The target is the small peptidoglycan-associated lipoprotein from Bacillales.

Target sequence: MKLKLGSIFFSMFLLAACSTVDSDALANINLDGEGYHLLFFSDEEKIKLENNYYDVLLDLRKKFPNEMADVILVQSTNKNEKIKKFDVSVYPTLIVIKDGEEKTRIEGKKSKREIMNHLMDAMEKQKTK

Starting nanobody, numbered sequentially along its chain: EVQLVESGGGLVQPGRSLTLSCAASGFIYYILISGWYRQAPGKQRELVALIRDGGTEYADSVKGRFTISRDNAKNSIYLQMNSLRPEDTALYYCAKEVFSGSGVVPRLEEYWGQGTQVTVSS

The two are predicted to dock like this:
């Protein structure tokens, strides 16, 4: 029993490092859950290719707030293992997950109409002949 | 938690000018669009001005009199209101669409301020 009170700082540092980062990350990303989860893979170097995606996402969120409630930004620098499984190499990419299953993905520069059509098909709200 | 706070409202005479400010606090990863809305008593909230990387948009009733601007370093937007009229009397709200969140994973969120009162009267 020769340790001094200085060891208290070491204990607090360990608690802060362990409890805040890993727990929050896992608690905030559940792609296997019910409903829609949209992953938008963004690259800072290609932001000009993303504007049509943003316009469509914002428009659809107004029309379908429940289906569009979970839109997650994934930056190209993110190396999280939950994200790597999607094997995204084209930016931007938008992936739609429904009830844990990937329903569609939209890659690269697209028109607003193309993006809208992909998302509406994945949501099956306006499907007609 | 992101919070939007408007300021700069007040009572002014017709023809005068005001500048509204909206400051955001909290952690924001990316701002997609910012805007000003207004609501007069007994009326629906209406768009006044929007700003995004692609440009600005204004309601027809304020074109040429109002100017929206932003300072990304301060996460702030402004509304310069010139040639104010009694019909501009309203509670003015700031709103933003952003990627933010309480956790480590940014999500698309919409935030609104509490509003700042502008009254234009003789």
């Amino acid at each position: 029993m020769k340790l001094k009170l200085g060891s208290i700082f070491f204990s607090m540092f360990l608690l802060a490092a362990c409890s805040t980062v890993d727990s929050d990350a896992l608690a905030n990303i559940n792609l296997d859950g019910e409903g829609y989860h949209l992953l938008f893979f963004s690259d800072e170097e290609k932001i000009k290719l993303e504007n049509n995606y943003y316009d469509v996402l914002l428009d659809l969120r107004k029309k379908f707030p429940n289906e569009m409630a979970d839109v997650i930004l994934v930056q190209s620098t993110n190396k999280n293992e939950k994200i790597k499984k999607f094997d995204v190499s084209v930016y931007p990419t938008l992936i739609v997950i429904k009830d844990g299953e990937e329903k569609t993905r939209i890659e690269g520069k697209k028109s607003k109409r193309e993006i809208m059509n992909h998302l509406m098909d994945a949501m099956e709200k306006q499907k007609t002949k | 938690e992101v919070q939007l706070v408007e300021s700069g409202g007040g009572l002014v005479q017709p023809g005068r000018s005001l500048t509204l400010s909206c400051a955001a606090s909290g952690f924001i990863y990316y701002i997609l669009i910012s805007g000003w809305y207004r609501q007069a008593p007994g009326k629906q909230r209406e768009l006044v001005a929007l700003i995004r990387d692609g440009g600005t948009e204004y309601a027809d009733s304020v074109k040429g009199r109002f100017t929206i601007s932003r300072d990304n370093a301060k996460n702030s937007i402004y509304l310069q209101m010139n040639s104010l009229r009694p019909e501009d009397t309203a509670l003015y709200y700031c709103a933003k669409e952003v990627f933010s969140g309480s956790g480590v994973v940014p999500r698309l969120e919409e935030y609104w301020g509490q509003g700042t009162q502008v009254t234009v009267s003789s």

Every structure and effect described here is a computed prediction, not a measurement.

Could Arg52His/Phe99Glu/Leu108Ile/Glu109Gln cost the binder some of its grip? In the starting design, our first parent, Arg52 forms a salt bridge with target Asp55, and Phe99 rests on target Tyr54, Val71 and Leu73. Binder Leu108 lies against target Arg61 and Val71, while Glu109 only grazes that arginine. Yes, the predicted grip loosens sharply, and no reliable pose emerges. A charge on Phe99's nonpolar patch is a plausible cause, though any of the changes could contribute.

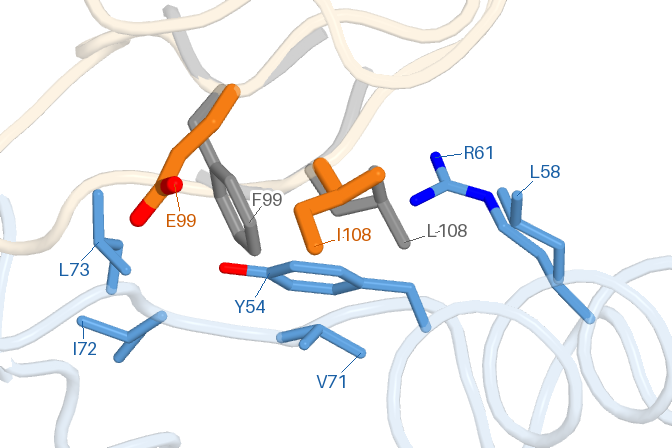
Leu108Ile and Phe99Glu are laid onto the parent's pose near target Tyr54, Arg61 and Val71, with old side chains gray, new ones orange and target residues blue. In every panel, a dashed line is a polar contact in that particular model; the text counts only contacts that most of the models share.

Is the interaction likely to be reinforced by Pro106Val/Arg107Leu in CDR3? Binder Pro106 pairs its backbone with target Leu73, and Arg107 reaches target Asn28, Asp70 and Ile72. No, it is likely to be badly undermined. The pose shifts, and although Val106 keeps the backbone bond, Leu107 retains only the contact with Ile72. Leucine cannot replace arginine's salt bridge or side-chain hydrogen bond, which probably explains much of the loss.

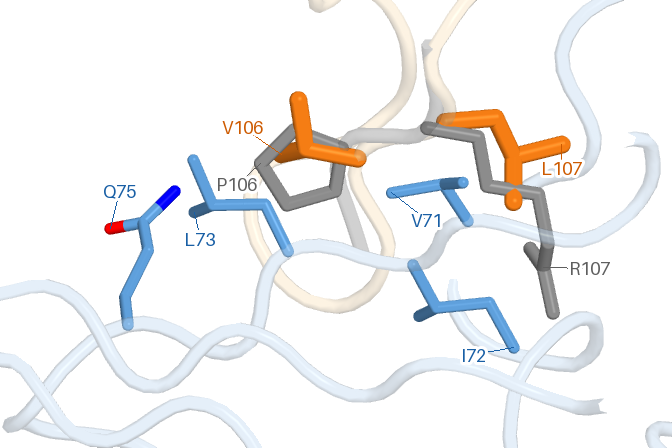
Arg107Leu and Pro106Val appear beside target Ile72 and Leu73, with the parent laid onto the new pose.

If Arg52Thr/Val105Trp went into the binder, would the complex be more or less stable? Arg52 links CDR2 to target Asp55, and Val105 in CDR3 nestles against target Ile29 and Ile72. Much less stable, by prediction. Thr52 makes no lasting contact, and Trp105 lands on target Tyr54, Leu57, Leu58 and Val71 as the pose moves. Binder Leu32 and Phe99 lose contacts there, suggesting that the large ring displaces them.

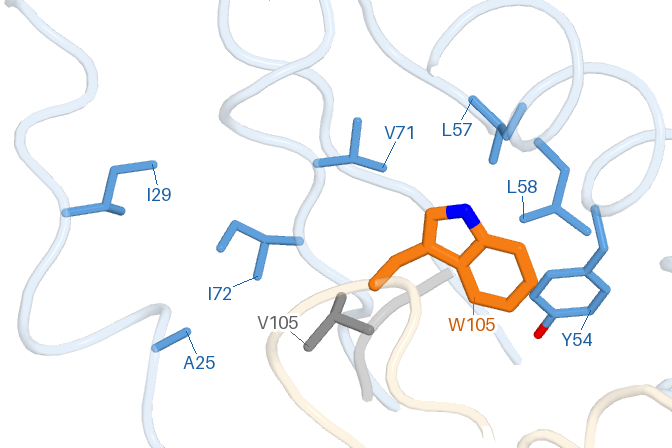
Val105Trp is shown with target Ile29, Tyr54, Leu58 and Ile72.

Would Ile33Met/Phe99Met/Arg107Asn/Leu108His help or hurt the interaction? Ile33 in CDR1 touches target Leu58, while the three CDR3 residues cover target Tyr54, Arg61 and the strand from Asp70 to Leu73. They are predicted to hurt severely, leaving the binder without a dependable placement. Giving up an aromatic ring, a positive charge and a nonpolar leucine together may remove too much support.

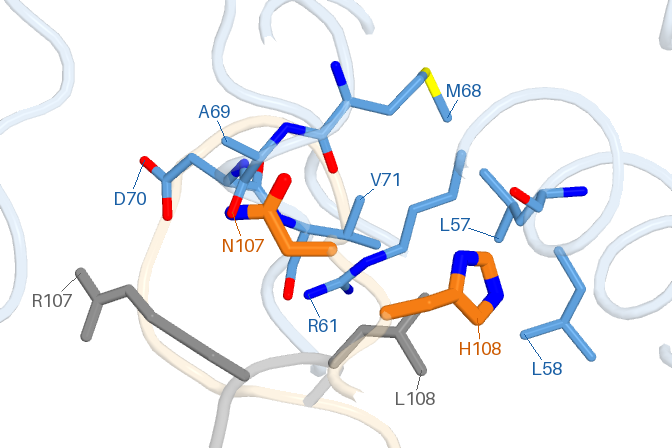
Leu108His and Arg107Asn are overlaid on the parent's pose near target Arg61, Asp70 and Val71.

Could Leu32Arg/Glu109Tyr loosen the binder's hold? Leu32 in CDR1 sits against target Tyr54 and Leu58, whereas binder Glu109 hardly meets the target. Yes, the modelled hold becomes far weaker, with no convincing pose. Arg32 is the likelier culprit, since it brings a long, charged side chain to a hydrophobic helix face, but this round does not isolate it.

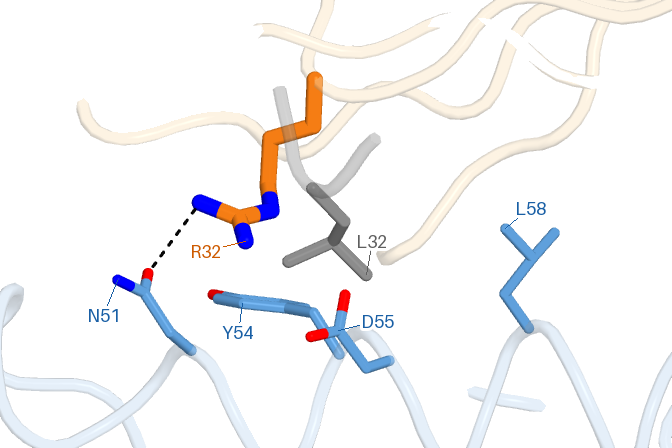
Leu32Arg is shown by target Asn51, Tyr54, Asp55 and Leu58.

Is Tyr30Arg/Leu32Pro/Arg52Trp/Pro106Ser likely to reinforce the interaction? Binder Tyr30 and Leu32 share target Tyr54, Arg52 pairs with target Asp55, and Pro106 leans on target Leu73. No, it is likely undermined. In a shifted pose, Arg30 gains a salt bridge to target Glu50, and Trp52 hydrogen-bonds to Asp55. However, Pro32 misses Tyr54, and Ser106 keeps only its backbone bond. The new contacts apparently fail to repay the lost packing and the original salt bridge.

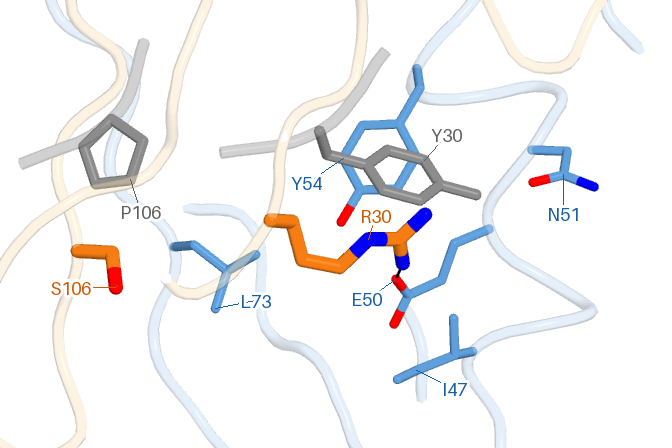
Tyr30Arg and Pro106Ser appear with target Glu50, Tyr54 and Leu73.

Would the complex be more or less stable with Phe99Arg/Leu108Lys? Both original CDR3 side chains press against the target around Val71. It is expected to be far less stable, and no trustworthy pose results. Charged groups are costly to pull out of water, so this largely nonpolar surface probably offers them too little in return.

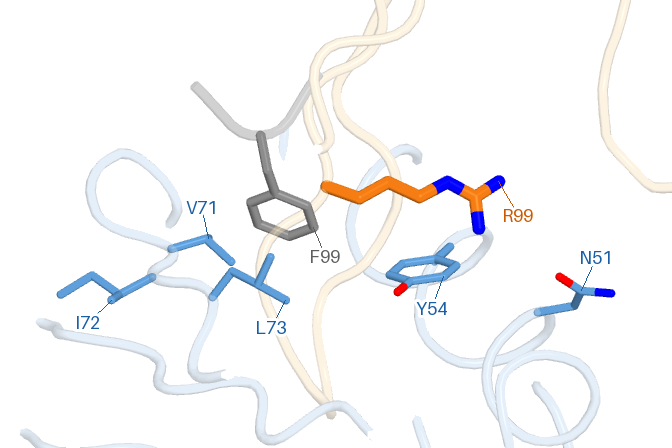
Phe99Arg is placed on the parent's pose beside target Tyr54, Val71 and Leu73.

Would Phe99Val/Pro106Met/Arg107Glu/Glu109Asp help or hurt? Binder Phe99 and Pro106 both contact target Leu73, Arg107 pairs with target Asp70, and Glu109 sits at the margin. They hurt predicted binding greatly, and the binder cannot be placed with confidence. Valine may underfill the ring's space, while Glu107 would bring a negative charge toward Asp70.

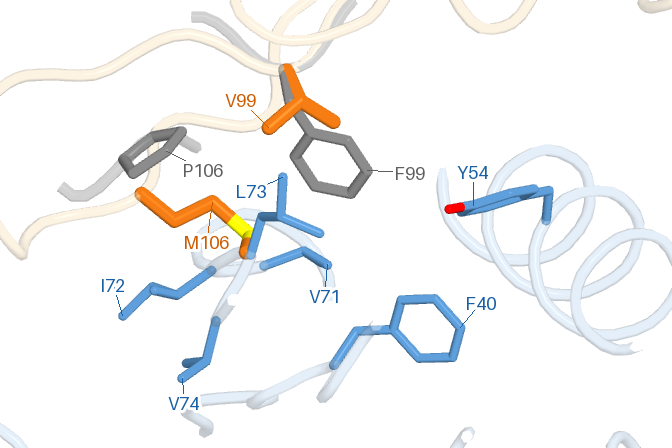
Pro106Met and Phe99Val are superimposed on the parent's pose near target Tyr54, Ile72 and Leu73.

Could Gly54Ala/Val104Gly cost the binder some grip? Its Gly54, in CDR2, has no consistent target contact, and its Val104, in CDR3, just brushes target Ala25 and Asn28. No, the predicted grip tightens, and this variant becomes the parent. Neither new residue adds a contact, and binder Arg107 even stops packing against target Ile72, so the contacts do not explain the gain.

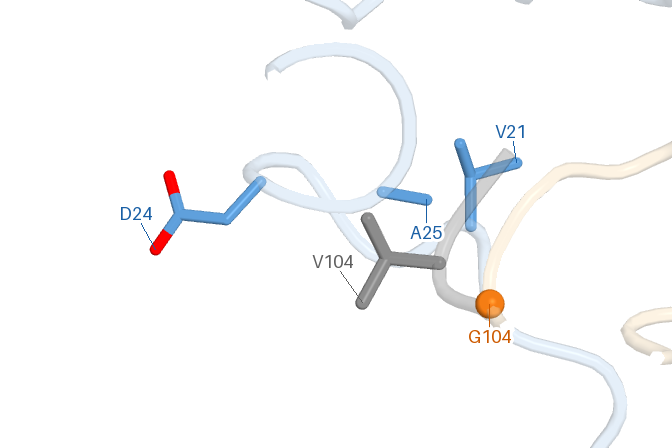
Val104Gly is shown near target Val21, Asp24 and Ala25.

Is the interaction likely to be reinforced by Gly104Val/Arg107Phe? Binder Gly104 skims target Ala25, and Arg107 holds its salt bridge to target Asp70. No, it is likely to be greatly weakened. The binder shifts, setting Val104 on target Val21 and Asp22, and Phe107 on target Ile29 and Ile72. As with leucine earlier, nonpolar packing at 107 seems a poor substitute for the charge pair, although restoring Val104 may also cost something.

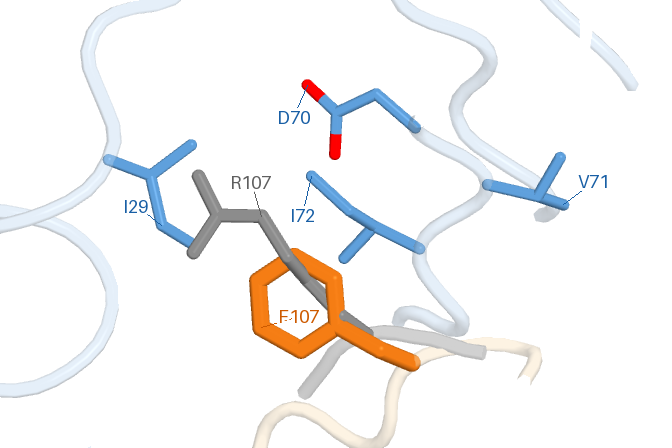
Arg107Phe appears beside target Ile29, Asp70 and Ile72.

If Gly104Ile/Leu108Trp went in, would the complex gain or lose stability? Binder Gly104 is peripheral, while Leu108 fits among target Leu58, Arg61 and Val71. Computed stability falls steeply. Ile104 remains at the edge, and Trp108 keeps leucine's partners and adds target Leu57, but the pose moves. The contacts alone do not account for the drop; perhaps tryptophan is too bulky to let the loop sit as before.

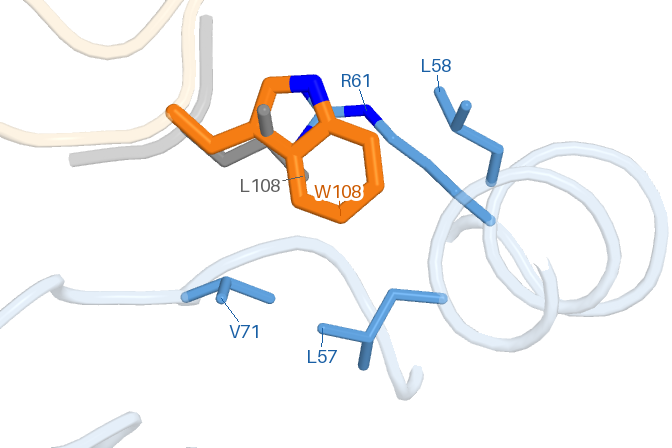
Leu108Trp is shown among target Leu57, Leu58, Arg61 and Val71.

Would Tyr29Arg/Tyr30Lys/Ile33Ser/Gly104Arg help or hurt the interaction? Binder Tyr29 and Gly104 scarcely reach the target, Tyr30 rests on target Ile47 and Tyr54, and Ile33 meets target Leu58. They are predicted to help, and all four pass into the new parent. Arg29 forms a salt bridge with target Asp22, Lys30 stays on Tyr54, Ser33 nearly leaves Leu58, and Arg104 lies against target Ala25. Binder Arg52 gains contact with Leu58 and a bridge to target Asp59, though it also nears the like-charged target Lys62. Added positive charge may suit this acidic surface, but no single change can take the credit.

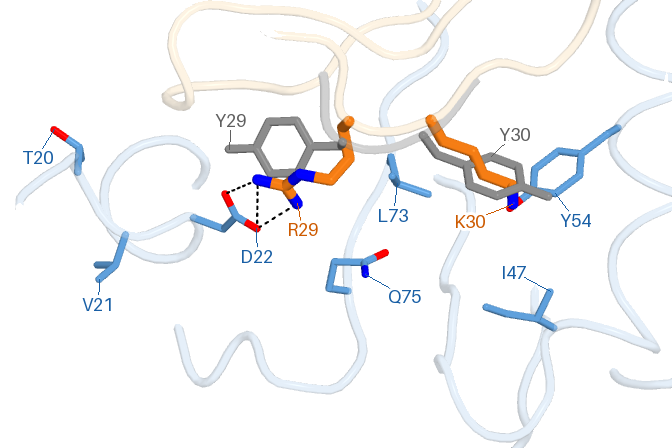
Tyr29Arg and Tyr30Lys appear with target Asp22, Ile47 and Tyr54.

Could Asp53Thr/Ala54Gly/Phe99Arg/Leu108Phe weaken the grip? In CDR2, Asp53 and Ala54 lightly touch target Asn51 and Asp55, while binder Phe99 and Leu108 flank target Val71. Yes, the modelled grip loosens drastically, and the binder adopts a different pose. Thr53 and Gly54 engage those same neighbours more closely, Arg99 turns to target Ser42 and Glu44, and Phe108 takes over the patch Phe99 vacates. Arginine's preference for polar partners may drive this rearrangement.

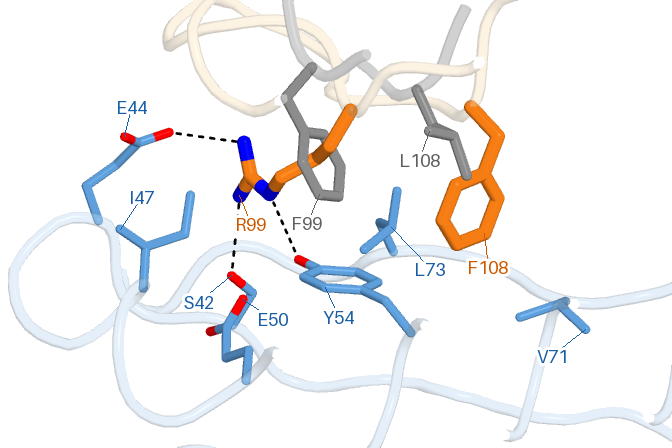
Phe99Arg and Leu108Phe are shown near target Glu44, Tyr54 and Val71, with the parent laid onto the new pose.

Is Arg29Tyr/Arg104Gly likely to reinforce the interaction? Binder Arg29 pairs with target Asp22, and Arg104 contacts target Ala25. Yes, it is likely reinforced, and both reversions are kept. Tyr29 now rests on Ala25, Gly104 makes only glancing contact, and binder Pro106 settles against target Ala25 and Leu26. Binder Leu108 regains a backbone hydrogen bond to target Arg61, and Arg52 no longer crowds target Lys62. Better seating of CDR3 may outweigh the lost salt bridge.

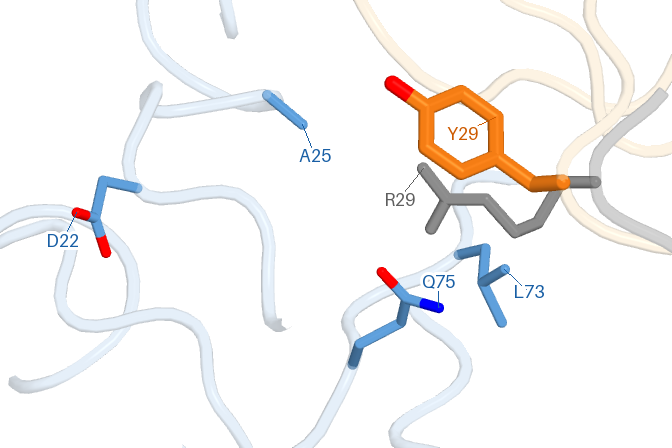
Arg29Tyr appears beside target Asp22, Ala25 and Leu73.

With Arg52Ser/Phe99Asn, would the complex be more or less stable? Binder Arg52 bridges to target Asp55, and Phe99 covers target Tyr54, Val71, Ile72 and Leu73. Far less stable, the prediction says, with no well-defined pose. These smaller polar residues presumably replace neither the charge pair nor the ring's packing, and the parent stands.

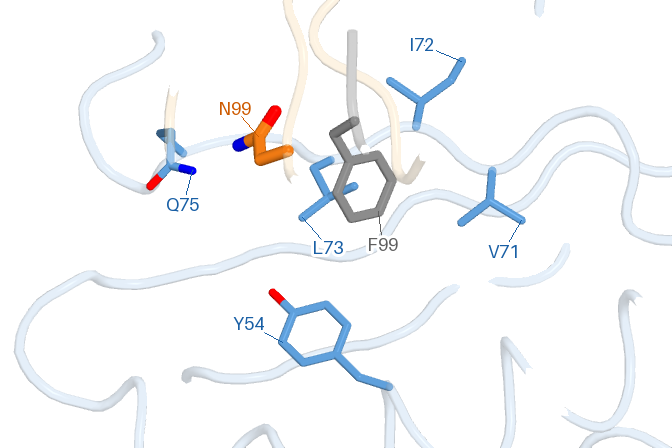
Phe99Asn is shown against target Tyr54, Val71, Ile72 and Leu73.

The best design overall comes from the Arg29Tyr/Arg104Gly round. It differs from the start by Tyr30Lys/Ile33Ser/Gly54Ala/Val104Gly and is predicted to bind far better, with a confidently modelled interface.

Final sequence: EVQLVESGGGLVQPGRSLTLSCAASGFIYKILSSGWYRQAPGKQRELVALIRDAGTEYADSVKGRFTISRDNAKNSIYLQMNSLRPEDTALYYCAKEVFSGSGGVPRLEEYWGQGTQVTVSS

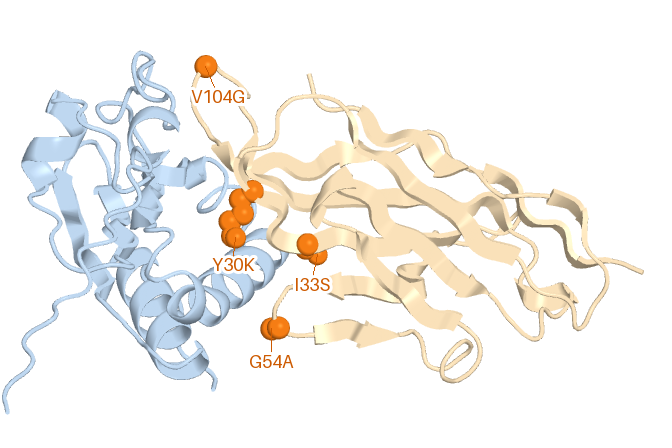
The whole complex shows the target in pale blue and the binder in pale orange, with side chains that differ from the start as orange spheres.

The predictions favor a binder that covers the target's hydrophobic surface between helix residues Tyr54 and Leu58 and the strand from Val71 to Leu73. That means an aromatic ring at binder position 99, leucine-sized nonpolar side chains at 32 and 108, and compact ones at 105 and 106, with the backbones of 106 and 108 hydrogen-bonded to the strand. Arginines at 52 and 107 complete the fit by pairing with target Asp55 and Asp70. At the binder's margins, Lys30, Ser33, Ala54 and Gly104 are favored as a set.

Because the changes come in groups, these preferences are inferences. They argue against charge at 32, 99 or 108, tryptophan at 105 or 108, and trading either arginine's salt bridge for extra packing.